# Mutating a minibinder against a Geobacteraceae DUF4154 protein

The most distinctive residue at this site is an arginine, which offers both a positive charge and a long side chain to lean on. It sits on a strand beside a largely helical surface of the target, a DUF4154 domain-containing protein from Geobacteraceae.

Target sequence, possibly one domain of the protein: MRGHCPIPAAAGLRRLILLALLFVHPFETRAEGAQQYQVKAAMVVNMSKYIEWPAEAFPRTGAPLQICSVGRGPFAAALEQYQGKTVLGHQLSLRRLAVGDEPAECHVLVVSGVEKRYLAGVLDQARRRDALTVGDIPDFARFGGIIGFVENEGRVRFVINLKAAQQSRVRISSQLLKLAKLIREGDQ

Starting minibinder, 65 residues: MAPLLYLALARDPEDGFASFSPERFAAGIERLRSPEQRREMLEFLADELPDYLREVERRLERRRR

Backbone model:
Amino acid sequence: MRGHCPIPAAAGLRRLILLALLFVHPFETRAEGAQQYQVKAAMVVNMSKYIEWPAEAFPRTGAPLQICSVGRGPFAAALEQYQGKTVLGHQLSLRRLAVGDEPAECHVLVVSGVEKRYLAGVLDQARRRDALTVGDIPDFARFGGIIGFVENEGRVRFVINLKAAQQSRVRISSQLLKLAKLIREGDQ
Amino acid sequence: MAPLLYLALARDPEDGFASFSPERFAAGIERLRSPEQRREMLEFLADELPDYLREVERRLERRRR
């Protein structure tokens, strides 16, 4: 019989360390994901300061700025942290919509976690309401969304489909336009 | 608050487009000459992006050394 091995004791200790590392790993992944949505929500709120809606979108002095969200995922909860805050004299009002709901009185429609087959209908409804469409769905701006988020290794960027914006009565300040790559529907 | 400053500080030097990361914010804040603008930006991060602020402060401390 071969009687040796300091290895079994070392192997046992290494397995306990690996289990501890596994428990830490999922926690770090969740924290990074939440940070990304906090950034995107802050960007939506701050970008709205560079958008001009038609006058009738604000029927009275101090009328709320309505930020609506559609789809699944944590973007809606991140936006709701802004409930009651003020932007350019407008109190922010956050609303969740189901796919297919009419985005009545929405100044901004945030589209996240919506399957591509529903996207055209969502964007058509938003355009008819002169809502600024903002989304983090892959190729969102190429499908006719106005502002698309692009994420890479903890960096958040956005792109703007100027043609989609021009099909509605919202105007985007040149100060915001120069911070984003402009894209066209059908770009390769 | 100076909302345009928030977006301008995150600009990527290679293409001039906004690219939000703790590194971009730290580098941008270090380039600010106005103590009031620096304070305003840090207060914005504390209020709206507290997890980002922690990373930005860590990078600012490294850059000062």

All structures and outcomes here come from a model's predictions of the interface, and none is confirmed by experiment. Each step mutates the binder, starting from the best design so far.

## Step 1: Phe20→Val and Ser21→Ala

In the binder's first loop, Phe20 rests against target Val39 and Met43 and forms a backbone hydrogen bond with target Val156. Ser21 only grazes target Gly154 and Arg155. The variant scores far below the starting design, and the model cannot place it confidently. Valine may be too small for this hydrophobic patch, though either mutation could be responsible.

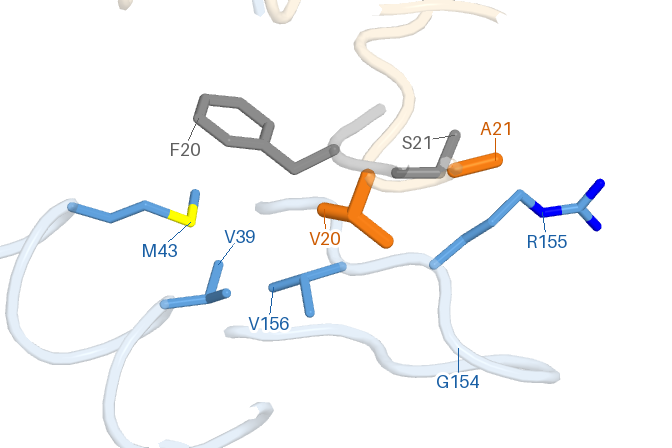
Phe20→Val and Ser21→Ala laid onto the earlier pose, with old side chains gray, new ones orange, and target Val39, Met43, Gly154, Arg155 and Val156 blue. Each close-up shows one of several predicted models, with close polar atoms joined by dashes; the text follows the consensus of the predictions, so the two can differ.

## Step 2: Asp12→Trp and Phe20→Glu

Asp12, in the same loop, brushes target Arg157, while Phe20 covers target Val39 and Met43. This pair ranks far worse and yields no reliable pose. Burying a carboxylate against nonpolar side chains is a plausible cost, as is removing an acid near the arginine.

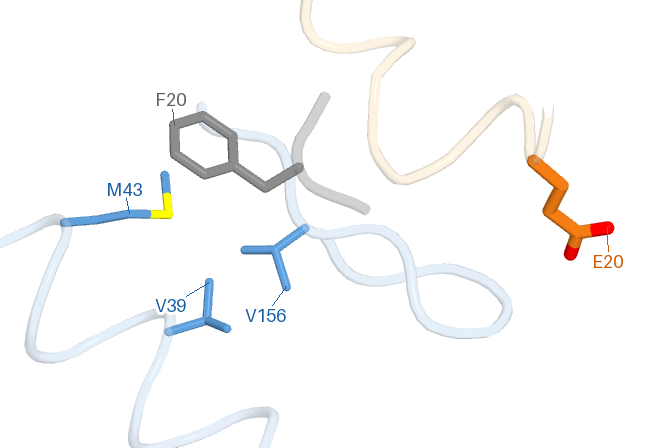
Phe20→Glu laid onto the earlier pose, beside target Val39, Met43 and Val156.

## Step 3: Phe20→Ile and Phe25→Ile

The ring on target Val39 and Met43 is replaced again, along with Phe25, which sits in helix 2 without a steady target contact. Predicted affinity is higher, and both mutations carry forward.

Ile20 keeps the hydrophobic contacts and the backbone bond to target Val156. Binder Pro3 and Leu7 gain contacts with target Asn46 and Met43, respectively, while binder Glu48 loses its hydrogen bond to that asparagine. Isoleucine probably fits the patch well, but its contribution cannot be separated from that of Ile25.

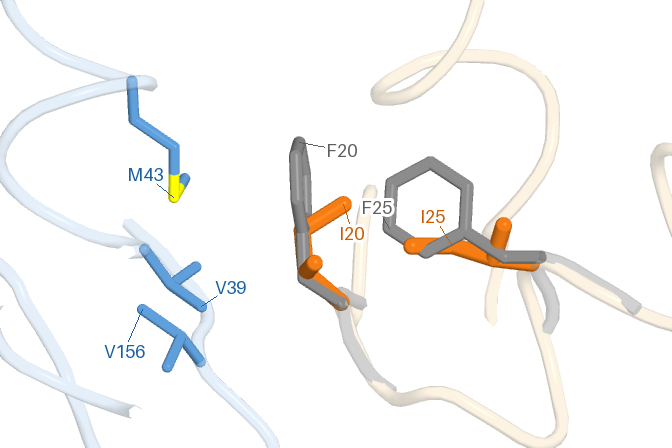
Phe20→Ile and Phe25→Ile, with target Val39, Met43 and Val156.

## Step 4: Pro3→Ala and Glu43→Arg

Pro3, early in helix 1, lies against target Asn46 and Lys49. Binder Glu43, in helix 3, has no lasting contact with the target. By the model, this variant is far less likely to bind. No dependable pose emerges, which could reflect the lost proline, the charge reversal or both.

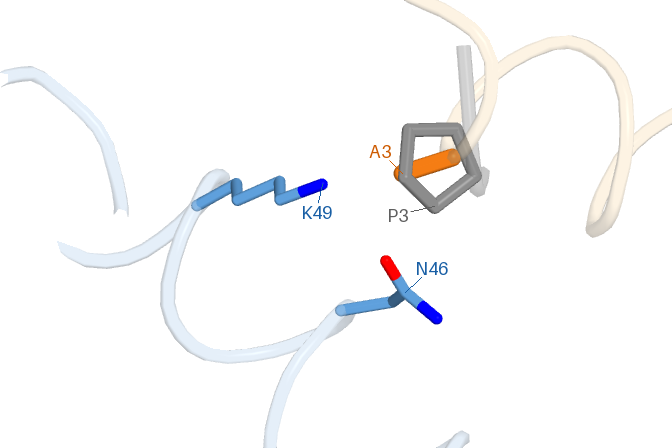
Pro3→Ala beside target Asn46 and Lys49.

## Step 5: Pro3→Ala

Now only the proline touching target Asn46 and Lys49 changes. The design scores far below the best so far, again without a trustworthy pose. This mutation is therefore enough to account for step 4, although Arg43 is not shown to be harmless. The proline ring may both supply packing and steady the start of the helix.

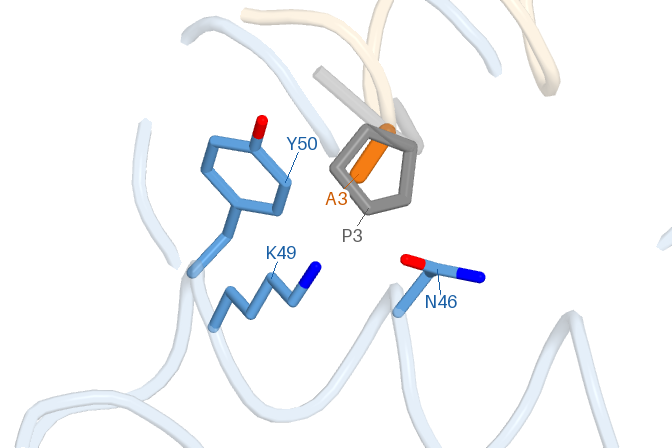
Pro3→Ala with target Asn46, Lys49 and Tyr50.

## Step 6: Phe17→Asp and Leu49→His

Both are hydrophobic loop residues: Phe17 lies across target Leu179, Ala180 and Lys181, and Leu49 meets target Gln38, Val39 and Ala42. The pair is predicted to diminish binding sharply, leaving the binder's position uncertain. Making two greasy contacts polar likely removes useful burial, but the share of each is unknown.

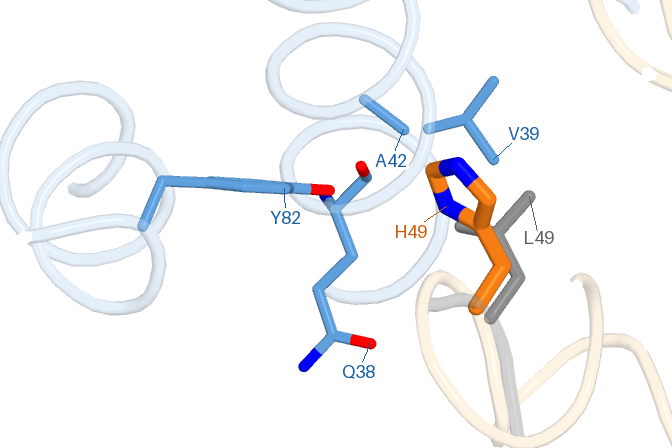
Leu49→His laid onto the earlier pose, near target Gln38, Val39, Ala42 and Tyr82.

## Step 7: Asp15→Glu and Glu23→Ile

Loop residue Asp15 forms a salt bridge with target Arg157, and Glu23 in helix 2 just reaches target Arg155. The result ranks far worse, with no convincing placement. Glutamate keeps the charge at position 15, but its extra methylene may spoil the geometry. Losing the acid at position 23 could matter too.

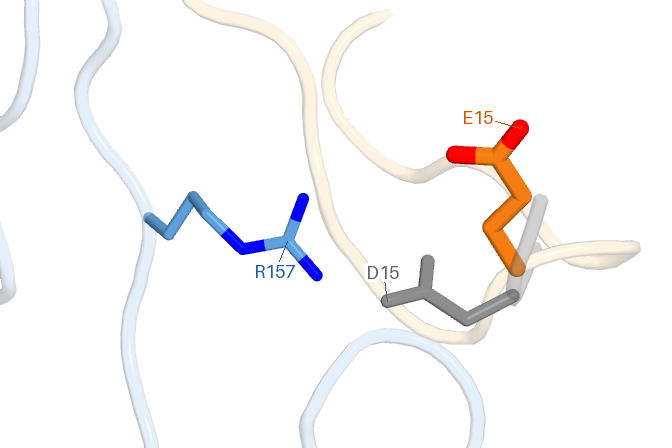
Asp15→Glu laid onto the earlier pose, next to target Arg157.

## Step 8: Ile20→Tyr

Ile20 sits on target Val39 and Met43, with its backbone paired to target Val156. With tyrosine, predicted affinity is much lower.

The pose shifts. Tyr20 touches target Gln36, Val39, Gly154 and Val156, giving up the methionine contact and the backbone pairing. Binder Asp12 and Asp15 lose their salt bridges to target Arg157, with Asp15 turning to target Arg155, and binder Phe17 leaves target Leu179. Since phenylalanine is accommodated here, the hydroxyl's added length and polarity are likelier culprits than the ring.

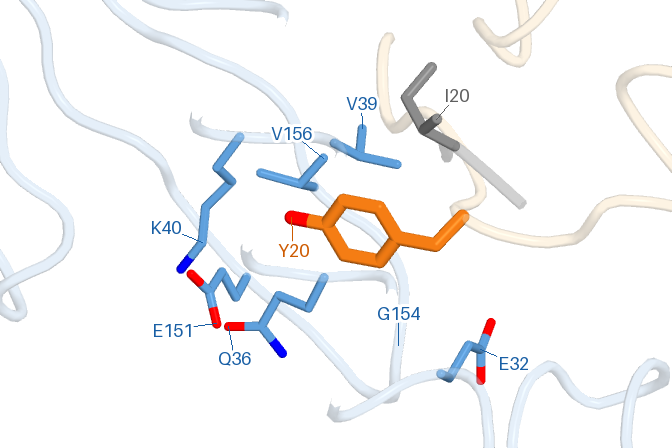
Ile20→Tyr with the old binder laid onto the new pose, among target residues including Gln36, Val39, Gly154 and Val156.

## Step 9: Leu42→Tyr

Leu42, in helix 3, makes no consistent contact with the target. The variant ranks about the same and is not kept. Tyr42 makes none either, which probably explains the indifference.

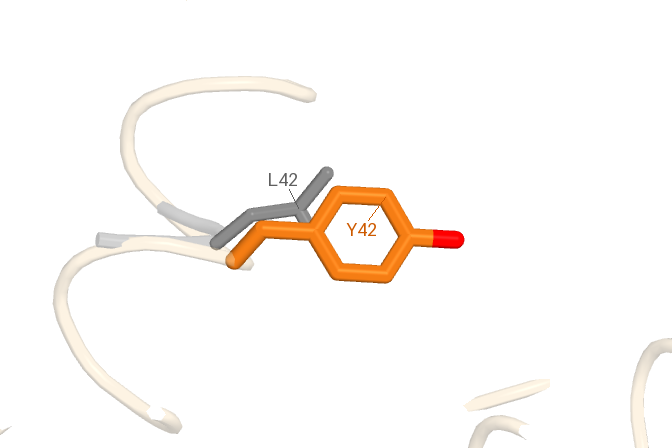
Leu42→Tyr, with no target residue near enough to draw.

## Step 10: Ser19→Phe

Ser19 nestles against target Arg157 in the binder's first loop. The mutant scores far below the best design so far, and the model finds no clear way to seat it. A bulky ring may crowd the arginine and disturb the backbone pairing next door.

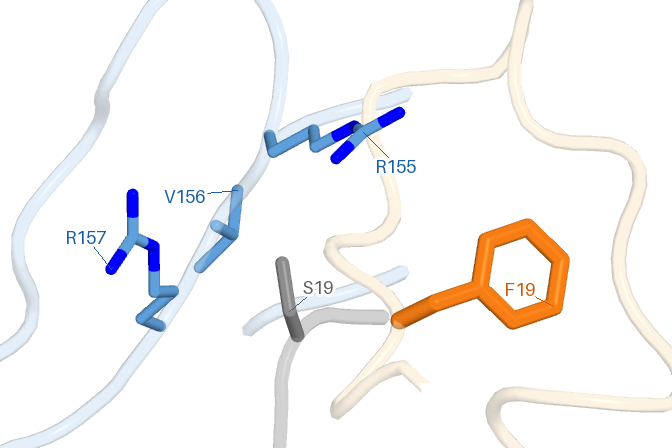
Ser19→Phe beside target Arg155, Val156 and Arg157.

## Step 11: Tyr6→Phe

Tyr6, in helix 1, hydrogen-bonds to the backbone of target Met43. Removing its hydroxyl is predicted to boost binding greatly, and Phe6 is kept.

Phe6 itself has no steady target contact. Binder Phe44 now touches target Asn46, and binder Glu48 regains its hydrogen bond there, while binder Leu7 and Ile20 lose contact with target Met43 and Val39, respectively. These changes do not clearly explain so large a gain. Perhaps the hydroxyl costs more to bury than its bond repays.

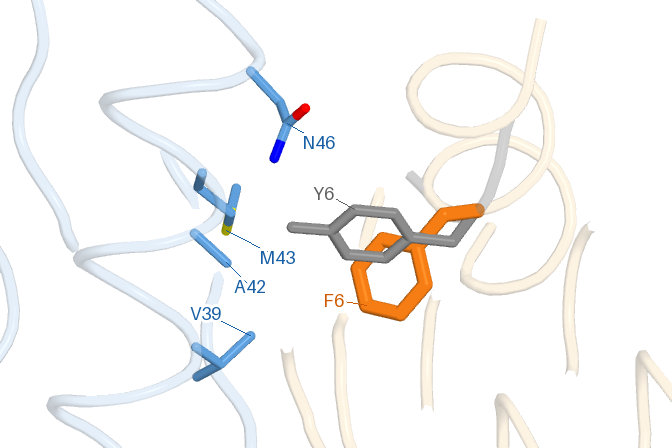
Tyr6→Phe with target Val39, Ala42, Met43 and Asn46.

## Step 12: Phe17→Gly and Ile20→Tyr

Phe17 covers target Leu179, Ala180 and Lys181, while Ile20 touches target Met43 and pairs with target Val156. The model rates this variant far less likely to bind and gives it no firm pose. Tyr20 already does poorly alone in step 8, so the cost of glycine, which removes a ring and may loosen the loop, remains unknown.

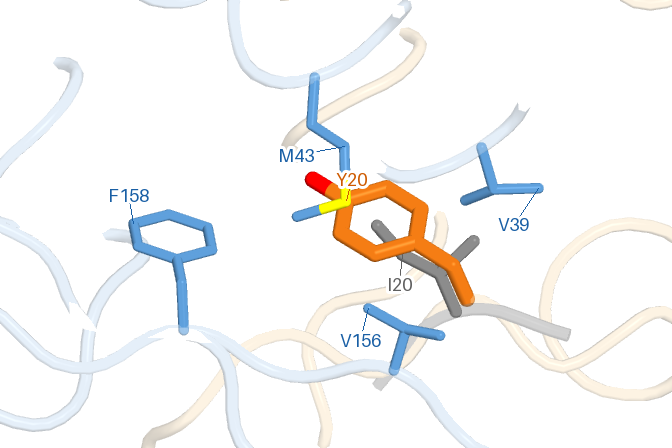
Ile20→Tyr near target Val39, Met43, Val156 and Phe158.

## Step 13: Phe44→Tyr and Tyr52→Phe

Phe44 in helix 3 leans on target Asn46, and Tyr52 in helix 4 on target Val39. The pair ranks better and becomes the best design so far.

Tyr44 hydrogen-bonds to target Asn46 in place of binder Glu48, and Phe52 touches target Gln35 as well as Val39. Binder Leu4 gains a backbone hydrogen bond to target Tyr50, Leu7 trades target Leu179 for Met43 and Asn46, and Pro3 leaves that asparagine. A hydroxyl plausibly suits the amide, and a plain ring the valine, but neither mutation is tested alone.

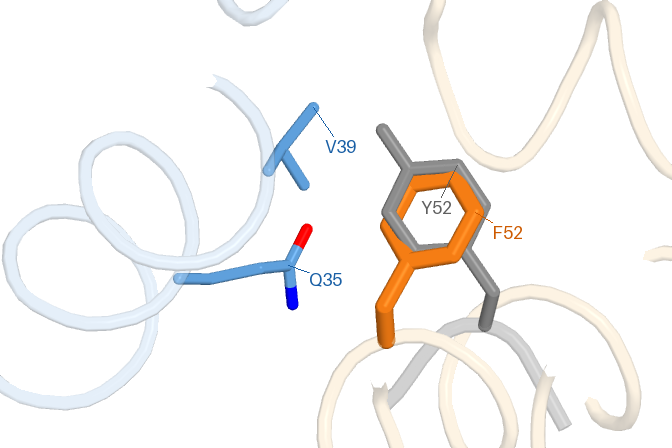
Tyr52→Phe beside target Gln35 and Val39.

## Step 14: Asp15→Gln and Ser21→Trp

In the first loop, Asp15 pairs its charge with target Arg157, and Ser21 now rests on target Arg155. Predicted affinity is far lower, and the pose is unresolved. Neutral glutamine cannot make the salt bridge, and tryptophan may be too large for its spot. Either could explain the drop.

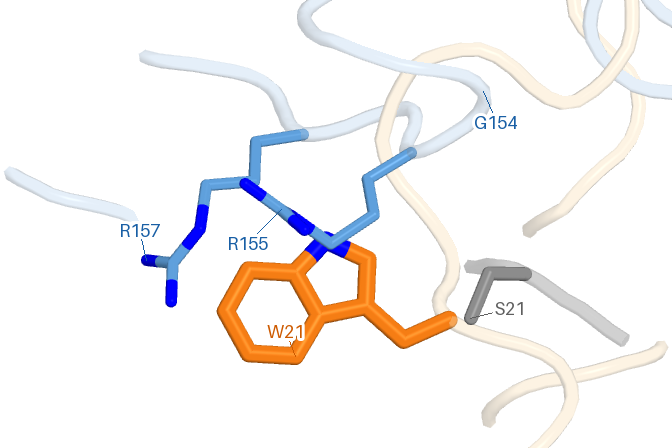
Ser21→Trp laid onto the earlier pose, with target Gly154, Arg155 and Arg157.

## Step 15: Glu48→Gln

Glu48, in helix 3, now forms a salt bridge with target Lys85. The variant scores below the best design so far and is dropped. Gln48 hydrogen-bonds to target Tyr82 and touches both it and the lysine, but these contacts apparently do not replace the charge pair.

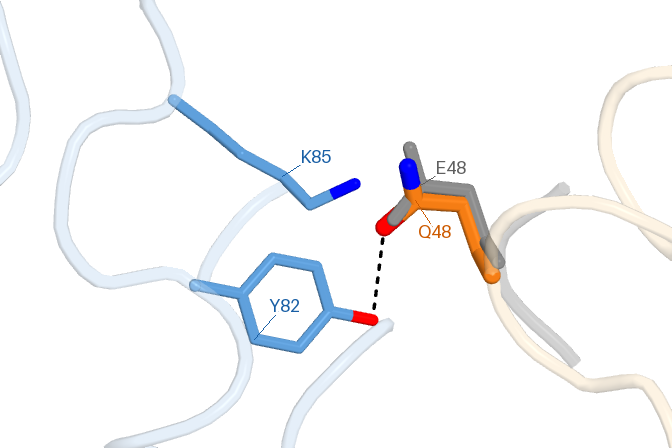
Glu48→Gln with target Tyr82 and Lys85.

## The resulting design

The best design overall comes from step 13 and ranks far better than the start. It carries Tyr6→Phe, Phe20→Ile, Phe25→Ile, Phe44→Tyr and Tyr52→Phe.

Final sequence: MAPLLFLALARDPEDGFASISPERIAAGIERLRSPEQRREMLEYLADELPDFLREVERRLERRRR

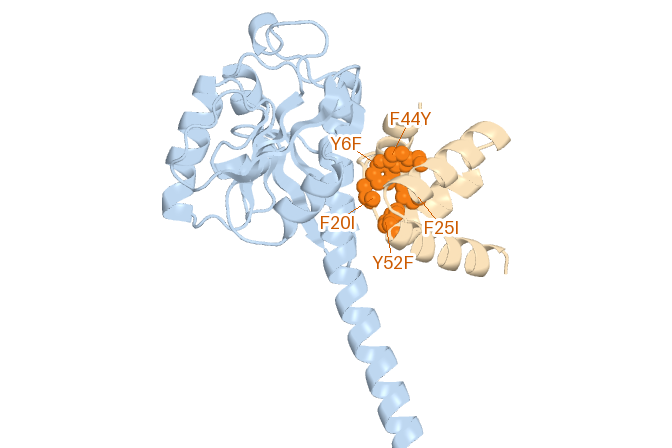
The final complex, with the target pale blue, the binder pale orange and the mutated side chains as orange spheres.

## What this target wants

The predictions favor a closely fitted binder loop, with the backbones of Ala18 and Ile20 bonded to target Leu179 and Val156. Position 20 does best with a sizeable nonpolar side chain against target Val39 and Met43. Around target Arg157, the favored design keeps a small Ser19 and the acids Asp12 and Asp15. It also retains Ser21 and the hydrophobic Phe17 and Leu49, though these three and both acids are only mutated in pairs.

On the binder's helices, the model prefers proline at 3, phenylalanine at 6, and an acid at 48 facing target Lys85. Tyr44 by target Asn46 and Phe52 by target Val39 are favored together.

The predictions argue against tyrosine at 20, bulk at 19, alanine at 3 and neutralizing position 48. More tentatively, they disfavor small or charged residues at 20, polar replacements at 17 and 49, and changes to the aspartates that hold the target's arginine.